# A nanobody against a proline loop and its flanking helices

A proline in a short loop between helices marked the centre of this binding site, on a tetratricopeptide repeat-containing protein from an unclassified Streptomyces. The binder was a nanobody of 118 residues. All complexes described here were modelled, and all binding outcomes were predicted from them rather than measured.

Target sequence: MRPALATGTGTGTGTDPIVLFRTAGALRRLGRYDEGLSAIDRAIDCLPPGDISVHADLVRERSLLCAALGLHQHRAPTRASSGVPS

Starting nanobody: QVQLQESGGGLVQAGGSLRLSCAASGTDFSYTNFGWYRQAPGKERELVAGISSSDITTYADSVKSRFTISRDNAKNTVYLQMNSLKPEDTAVYYCAARDVRRPLEDYWGQGTQVTVSS

The predicted pose of the binder on its target:
Amino acid sequence: MRPALATGTGTGTGTDPIVLFRTAGALRRLGRYDEGLSAIDRAIDCLPPGDISVHADLVRERSLLCAALGLHQHRAPTRASSGVPS
Amino acid sequence: QVQLQESGGGLVQAGGSLRLSCAASGTDFSYTNFGWYRQAPGKERELVAGISSSDITTYADSVKSRFTISRDNAKNTVYLQMNSLKPEDTAVYYCAARDVRRPLEDYWGQGTQVTVSS
């Protein structure tokens, strides 16, 4: 992983999209699907623009987690929105 | 249809400061992640700073503590405050945006030149 994209915070595991992606995958393989889905949704929210291939990987991992939970694939991941529509 | 317009670039002496602005239209800021990238002649474009729709920020190691990214949702504008500028910061700076609900759609501004003289 390129360090310039990881911010170099040392504690960026909570907001580092790559670490969150790998965490989500590990949680999915352990059968901890709810935790995995939470991690992947945070990864997507934290990813800066310009990382199209990484974004696609995150969306794919989210799809696998949703399938494991018996959920239909949702629209693009968002924070728990309380907005007016839907 | 997302449109991004950078401004605030220019010539500045080493040690000086600049603030770049990125005015955005055609996107809902509550779902939009922004980033500032730069590209110097002969080099690859690199991420300088990013800010998520939830105000989570990231920075390249080379600019950490000197640059601050922020956003003003009322003005639909993202800022990059650049302090303690070095000649190595000379580059074209680009604003980038992505609506997190629209996979694989990144938008880019045309860029603004920053030149830091020694």

Numbering runs sequentially along each chain, without an antibody numbering scheme. At the start, the binder's Tyr37, Ala96, Arg98 and Asp106 surrounded that proline, target Pro49. On one side, CDR2 serines met target Asp45; on the other, CDR3 lay against target Ile52, His55 and Val59. Each trial mutated the best design so far, and every mutated residue belonged to the binder.

## The central loop and CDR3

Trial 1 put tyrosine in place of Asn33 and valine in place of Asp106. The variant was predicted to associate less readily than the starting design. Asn33 had hydrogen-bonded to the target backbone at Asp45 and Leu47, and Asp106 at Gly50. Valine's side chain cannot make such a bond, and tyrosine reaches much farther than asparagine, but the variant had no reliable pose in which to check either explanation.

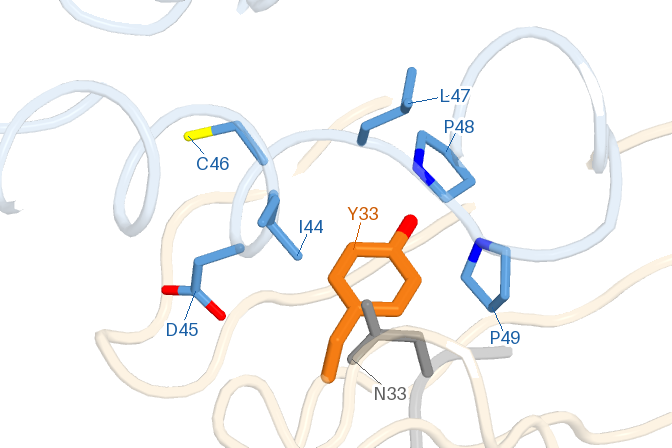
Tyrosine in place of Asn33 near target Asp45, Leu47 and Pro49, with the old side chain gray, the new one orange and target residues blue. The close-ups each come from a single predicted structure, whose polar contacts are dashed; the discussion ignores those that don't recur across predictions.

Trial 2 put histidine in place of Tyr31, tryptophan in place of Gly35 and isoleucine in place of Leu104. Predicted engagement waned. Tyr31 had rested on target Thr78 and Leu104 on target Ile52, while Gly35 grazed target Pro49. Tryptophan may have crowded the proline, although the new complex could not be modelled with confidence.

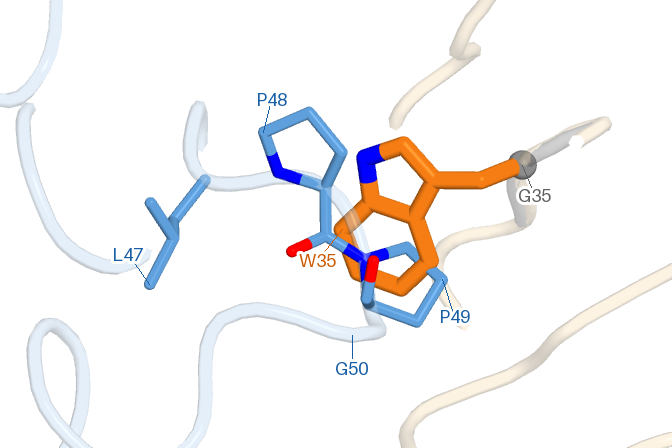
Tryptophan in place of Gly35, laid onto the earlier pose beside target Pro48 and Pro49.

Trial 3 put histidine in place of Thr58 and isoleucine in place of Pro103. The binder showed a gain in predicted affinity and became the best design so far. Pro103 had contacted target His55 and Val59; in a shifted pose, isoleucine lay against target Ile44 and Val59, plausibly a good hydrophobic match. Leu104 took over from Arg98 against target His55. Thr58 had brushed target Pro48, whereas histidine made no lasting contact, though neither mutation was tested alone.

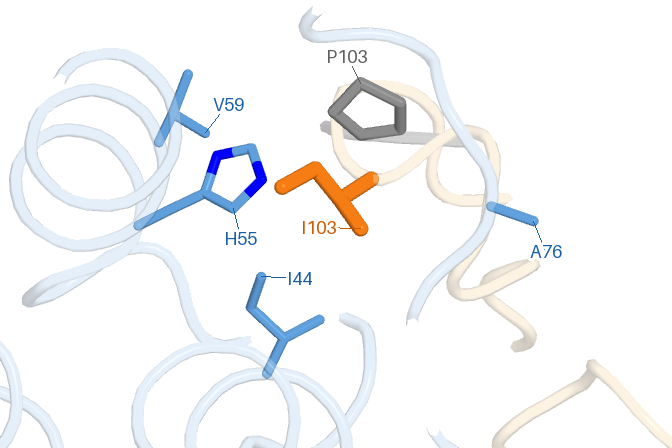
Isoleucine in place of Pro103, with target Ile44, His55 and Val59.

## The helices on either side

Trial 4 put arginine in place of Ser54, leucine in place of Thr57 and threonine in place of Arg102. Binding was expected to be weaker than that of the trial 3 design. Arg54 replaced a hydrogen bond to target Asp45 with a salt bridge, and the other new residues gained only glancing contacts. The pose shifted, however, and hydrogen bonds were lost from Ser52 to target Asp45 and from the Ser30 backbone to target Arg79, perhaps outweighing the charge pair.

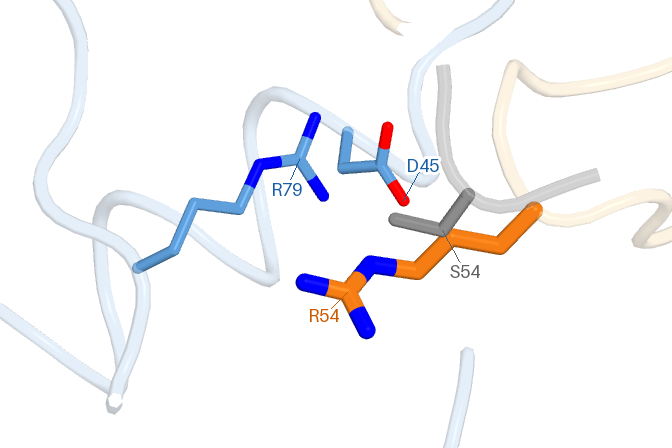
Arginine in place of Ser54, with target Asp45 and Arg79.

Trial 5 put arginine in place of Ser54, threonine in place of Val100 and glycine in place of Leu104. This variant was predicted to associate far more readily and was carried forward. Arg54 again formed a salt bridge with target Asp45 and now also lay against target Asp41, bringing positive charge to an acidic helix face. Thr100 kept valine's contact with target Ile44 but not Pro77. Gly104 largely withdrew from target His55, and Arg98 returned there.

As the pose shifted, Ile56 and His58 gained contacts with target Asp45 and Cys46, respectively, while Ser30, Asn33 and Ser53 lost hydrogen bonds. Since Arg54 had also appeared in trial 4, any benefit from it apparently depended on the accompanying mutations.

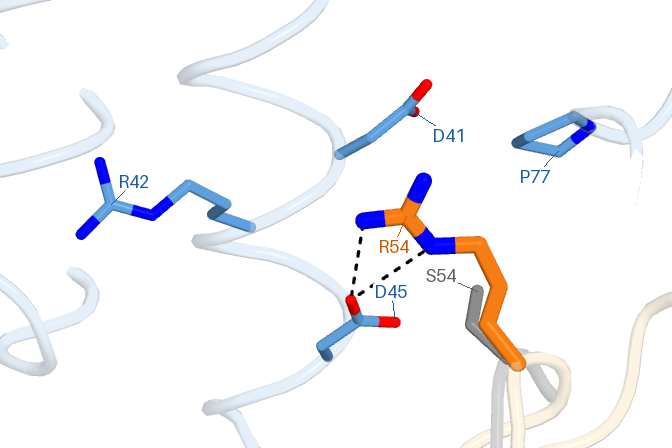
Arginine in place of Ser54 near target Asp41 and Asp45, with the old binder laid onto the new pose.

Trial 6 put glutamate in place of Tyr59, threonine in place of Arg102 and alanine in place of Ile103. Modelled engagement intensified, making this the best design so far. Position 59 had no stable target contact before or after, and position 102 kept its backbone hydrogen bond to target His55. Ala103 retained target Ala56 but let go of Val59, and His58 lost target Cys46. These contacts did not explain the gain.

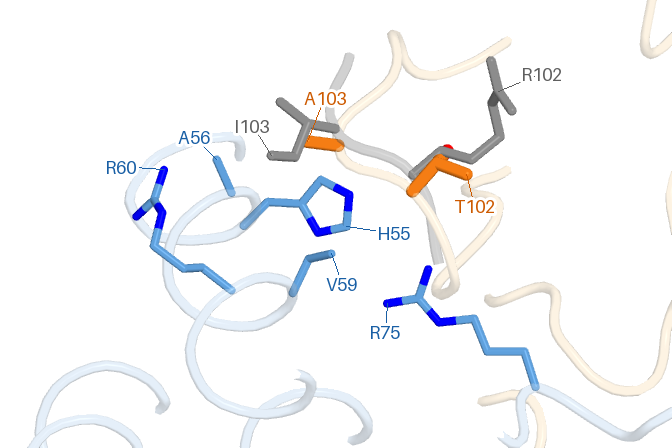
Alanine in place of Ile103 and threonine in place of Arg102, with target His55, Ala56 and Val59.

## The loop backbone and target Asp45

Trial 7 put tryptophan in place of Asn33 and leucine in place of Arg101. Predicted affinity fell sharply relative to the trial 6 design. Asn33 had bonded to the backbone of target Ile44 and rested on target Pro49, whereas Arg101 only skimmed target Val59. No dependable pose emerged, possibly because an indole ring could not fit where the small amide had.

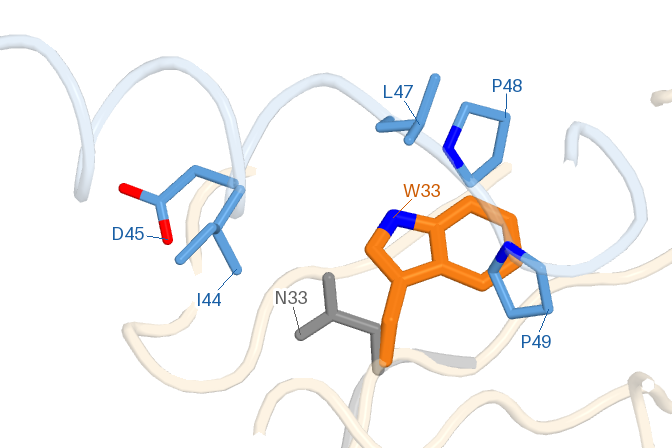
Tryptophan in place of Asn33, laid onto the earlier pose beside target Ile44 and Pro49.

Trial 8 put phenylalanine in place of Asp28, glutamate in place of Arg98 and phenylalanine in place of Asp106. Binding was expected to be far weaker. Asp28 had lacked a stable contact, but Arg98 had hydrogen-bonded to the target backbone at Pro48 and Asp51, and Asp106 at Gly50. The new pose was uncertain. Glutamate cannot donate hydrogen bonds as arginine does, and phenylalanine has no polar group, so the hold on the loop probably suffered.

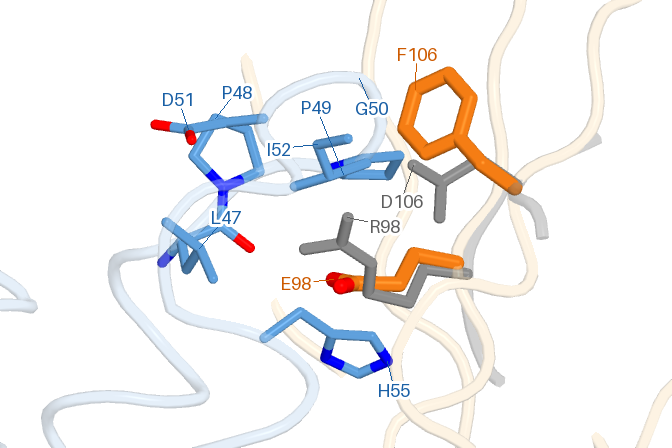
Glutamate in place of Arg98 and phenylalanine in place of Asp106, laid onto the earlier pose around target Pro48 to Asp51.

Trial 9 put arginine in place of Ser52, tryptophan in place of Thr100 and serine in place of Gly104. The variant was predicted to associate far less readily. Ser52 had hydrogen-bonded to target Asp45, Thr100 had leaned on target Ile44, and Gly104 had grazed target His55. Large side chains may have crowded the helix, but the binder could not be placed reliably.

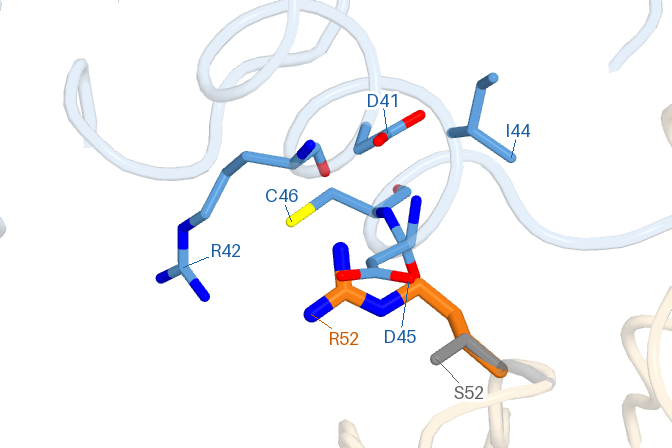
Arginine in place of Ser52, laid onto the earlier pose near target Ile44 and Asp45.

Trial 10 put histidine in place of Ser52 and threonine in place of Ala96. Predicted engagement waned steeply. Both mutations enlarged small residues that had sat directly against the target, Ser52 at Asp45 and Ala96 at Pro49. Lack of room was a plausible cause, with no trustworthy pose to confirm it.

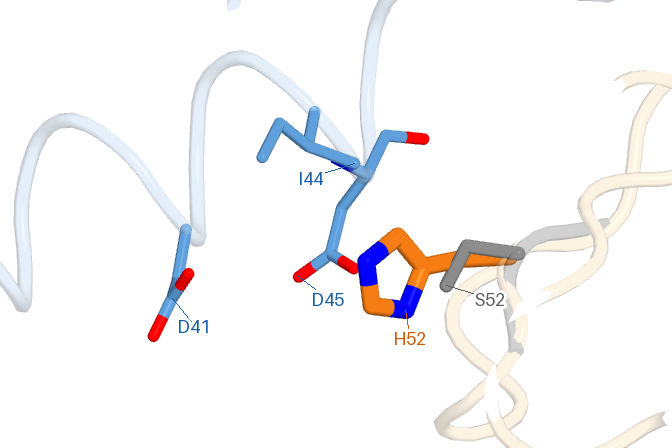
Histidine in place of Ser52, laid onto the earlier pose near target Asp41 and Asp45.

Trial 11 put valine in place of Tyr31, glycine in place of Ser52 and threonine in place of Ile56. The binder lost predicted affinity. Val31 gave up tyrosine's faint contacts, and Gly52 lost serine's hydrogen bond to target Asp45. Thr56 bonded to that aspartate, which isoleucine had simply rested against, and the shifted pose added backbone hydrogen bonds. These apparently did not compensate for the losses, which included Arg54's salt bridge, its contact with target Asp41, and Trp108's contact with target Gly50.

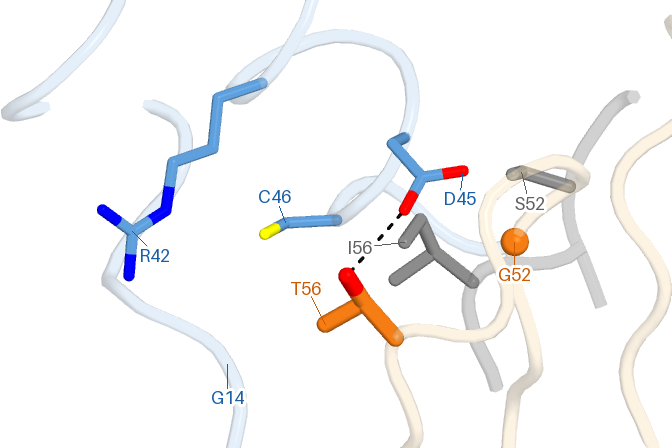
Threonine in place of Ile56 and glycine in place of Ser52, with target Asp45 and Cys46.

## CDR1 and CDR3 around the proline

Trial 12 put lysine in place of Tyr31 and arginine in place of both Asn33 and Gly104. Expected binding was far weaker than for the trial 6 design, still the best so far. Tyr31 and Gly104 had touched the target only lightly, so losing Asn33's bond to the target Ile44 backbone was one plausible cause. Added positive charge near target Arg75 was another, and the pose was too uncertain to distinguish them.

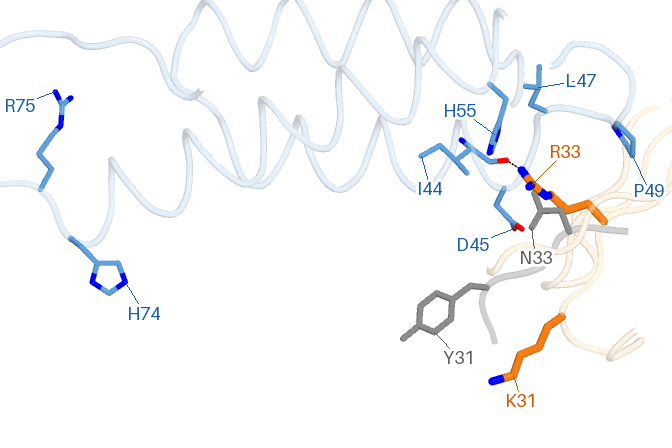
Arginine in place of Asn33 and lysine in place of Tyr31, with target Ile44, Pro49 and Arg75.

Trial 13 put tryptophan in place of Phe34 and leucine in place of Arg98. The variant was predicted to associate much less readily. Phe34 had merely brushed target Pro49, while Arg98 had spanned target Pro49 and His55 and bonded to the loop backbone. No convincing pose was found, perhaps because leucine lacks arginine's reach and hydrogen-bond donors.

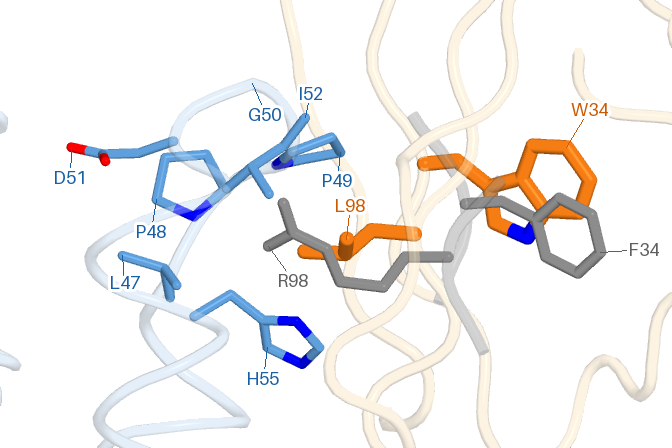
Leucine in place of Arg98 and tryptophan in place of Phe34, with target Pro48, Pro49, Asp51 and His55.

Trial 14 put isoleucine in place of Tyr31 and tyrosine in place of Ala97. Computed engagement dropped greatly. Tyr31 had skimmed target His74 to Ala76, and Ala97 had scarcely reached target Pro49. Such light contacts did not explain so large a loss, and the variant's own contacts remained unresolved.

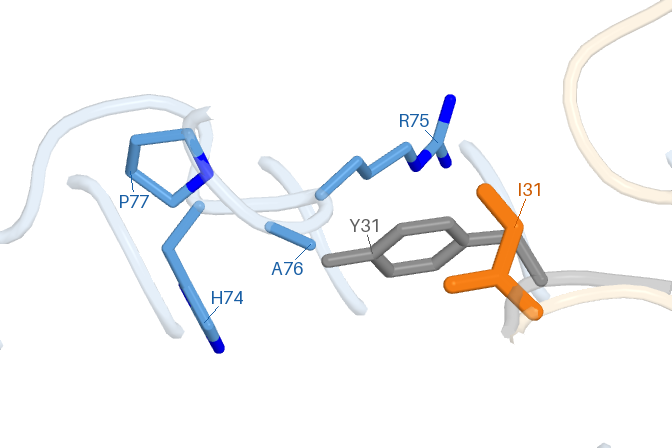
Isoleucine in place of Tyr31, laid onto the earlier pose beside target His74, Arg75 and Ala76.

## The flanks and centre of the site

Trial 15 put glycine in place of Asp55, arginine in place of Thr102 and glycine in place of Ala103. Predicted affinity declined. Binder position 55 still made no stable contact, and position 102 kept its backbone bond to target His55. Gly103 only grazed the helix where alanine had rested on target Ala56. Arg98 gained a bond to the target Leu47 backbone, but Ala96 left target Pro49, suggesting looser packing overall.

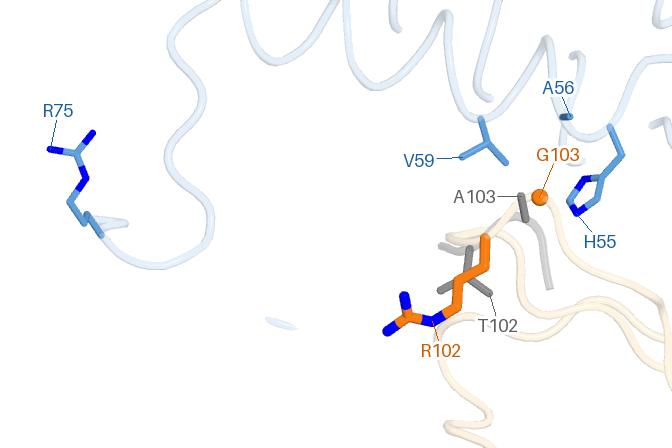
Glycine in place of Ala103 and arginine in place of Thr102, with target His55, Ala56 and Val59.

Trial 16 put threonine in place of Ser52, lysine in place of Arg101 and histidine in place of Asp106. Binding was expected to be much weaker. Arg101 had been peripheral, but Ser52 had bonded to target Asp45 and Asp106 to the target Gly50 backbone. An extra methyl group or an imidazole ring could have disturbed those bonds, though no reliable pose showed it.

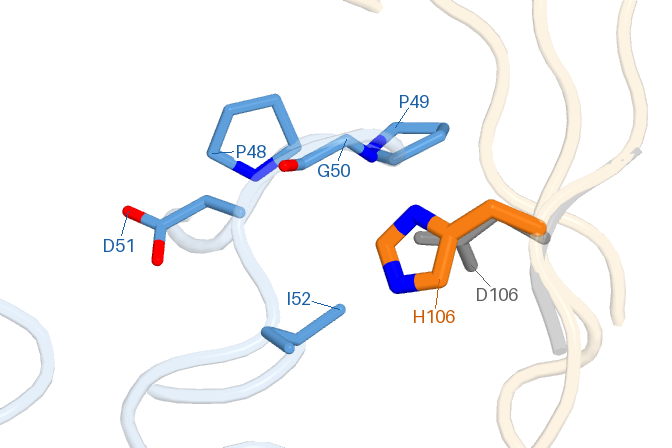
Histidine in place of Asp106, laid onto the earlier pose beside target Pro49 and Gly50.

Trial 17 put aspartate in place of Phe34, glycine in place of Ser52 and leucine in place of Arg54. The variant was predicted to associate far less readily. Target Asp45 lost both the serine hydrogen bond and the salt bridge, although Leu54 lay against it and the shifted pose supplied backbone bonds. Position 34 still just brushed target Pro49, but it usually points into a nanobody's core, where a charge may have been disruptive.

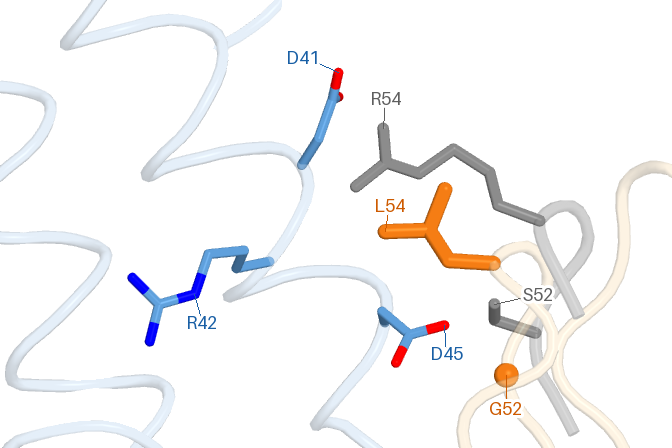
Leucine in place of Arg54 and glycine in place of Ser52, with target Asp41, Arg42 and Asp45.

Trial 18 put phenylalanine in place of Tyr31, tyrosine in place of Arg54 and glutamine in place of Arg98. Modelled engagement waned sharply. Tyr31 had made only faint contacts, but Arg54 had paired with target Asp45 and Arg98 had held the loop backbone. Neutral replacements probably weakened both attachments, although the new arrangement was uncertain.

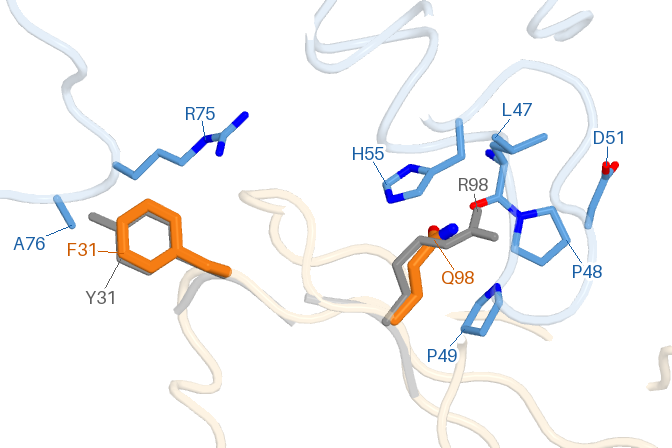
Glutamine in place of Arg98 and phenylalanine in place of Tyr31, laid onto the earlier pose near target Pro49, His55 and Arg75.

Trial 19 put glutamine in place of Tyr31, tyrosine in place of Asn33 and asparagine in place of Arg101. The binder showed a large loss in predicted affinity. Of the replaced residues, only Asn33 had been closely engaged, at target Ile44 and Pro49. As with every larger residue tried there, no dependable pose emerged, consistent with a tight space.

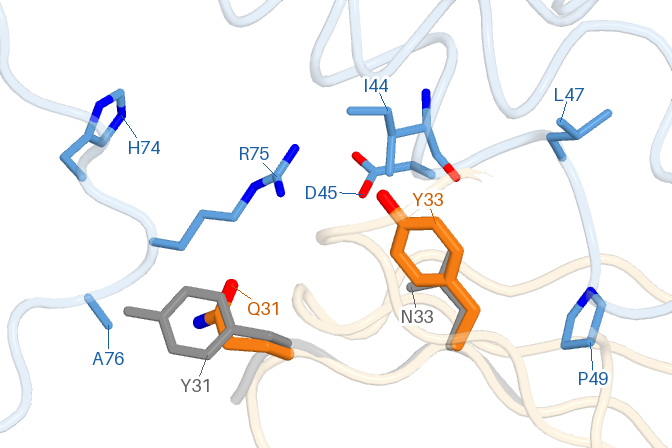
Tyrosine in place of Asn33 and glutamine in place of Tyr31, laid onto the earlier pose near target Ile44, Pro49 and Arg75.

## The whole interface

The best design overall came from trial 6 and was predicted to bind far better than the start, with a confidently modelled interface. It carried Arg54, His58, Glu59, Thr100, Thr102, Ala103 and Gly104.

Final nanobody: QVQLQESGGGLVQAGGSLRLSCAASGTDFSYTNFGWYRQAPGKERELVAGISSRDITHEADSVKSRFTISRDNAKNTVYLQMNSLKPEDTAVYYCAARDTRTAGEDYWGQGTQVTVSS

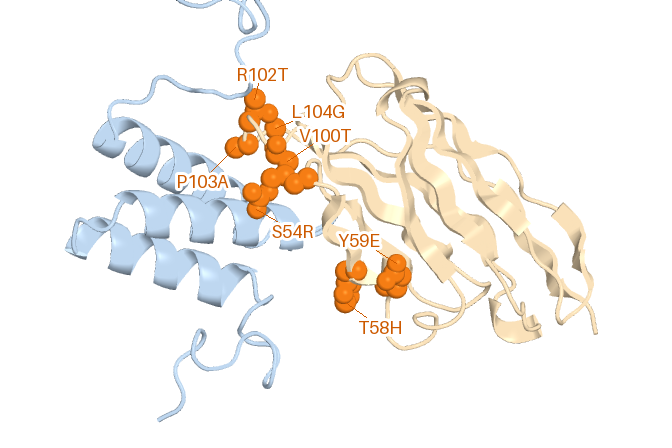
The final complex, with the target pale blue, the binder pale orange and side chains that differ from the start as orange spheres.

The predictions favored a binder that enclosed target Pro49 and hydrogen-bonded to the surrounding backbone. That meant a small amide at binder position 33, alanine at 96, arginine at 98 and aspartate at 106, supported by framework Tyr37, Leu47 and Trp108. At target Asp41 and Asp45, they favored serine's small hydroxyl at binder position 52, arginine's positive charge at 54 and isoleucine's packing at 56. Compact CDR3 residues at 100, 103 and 104 suited the surface around target Ile44, His55 and Ala56, while position 102 bonded through its backbone.

Because mutations always came in groups, these preferences remain inferences. Within that limit, the predictions argued against adding bulk at binder positions 33, 35, 52, 96 or 97, reducing Ser52 to glycine, and giving up the charged side chains of Arg54, Arg98 or Asp106.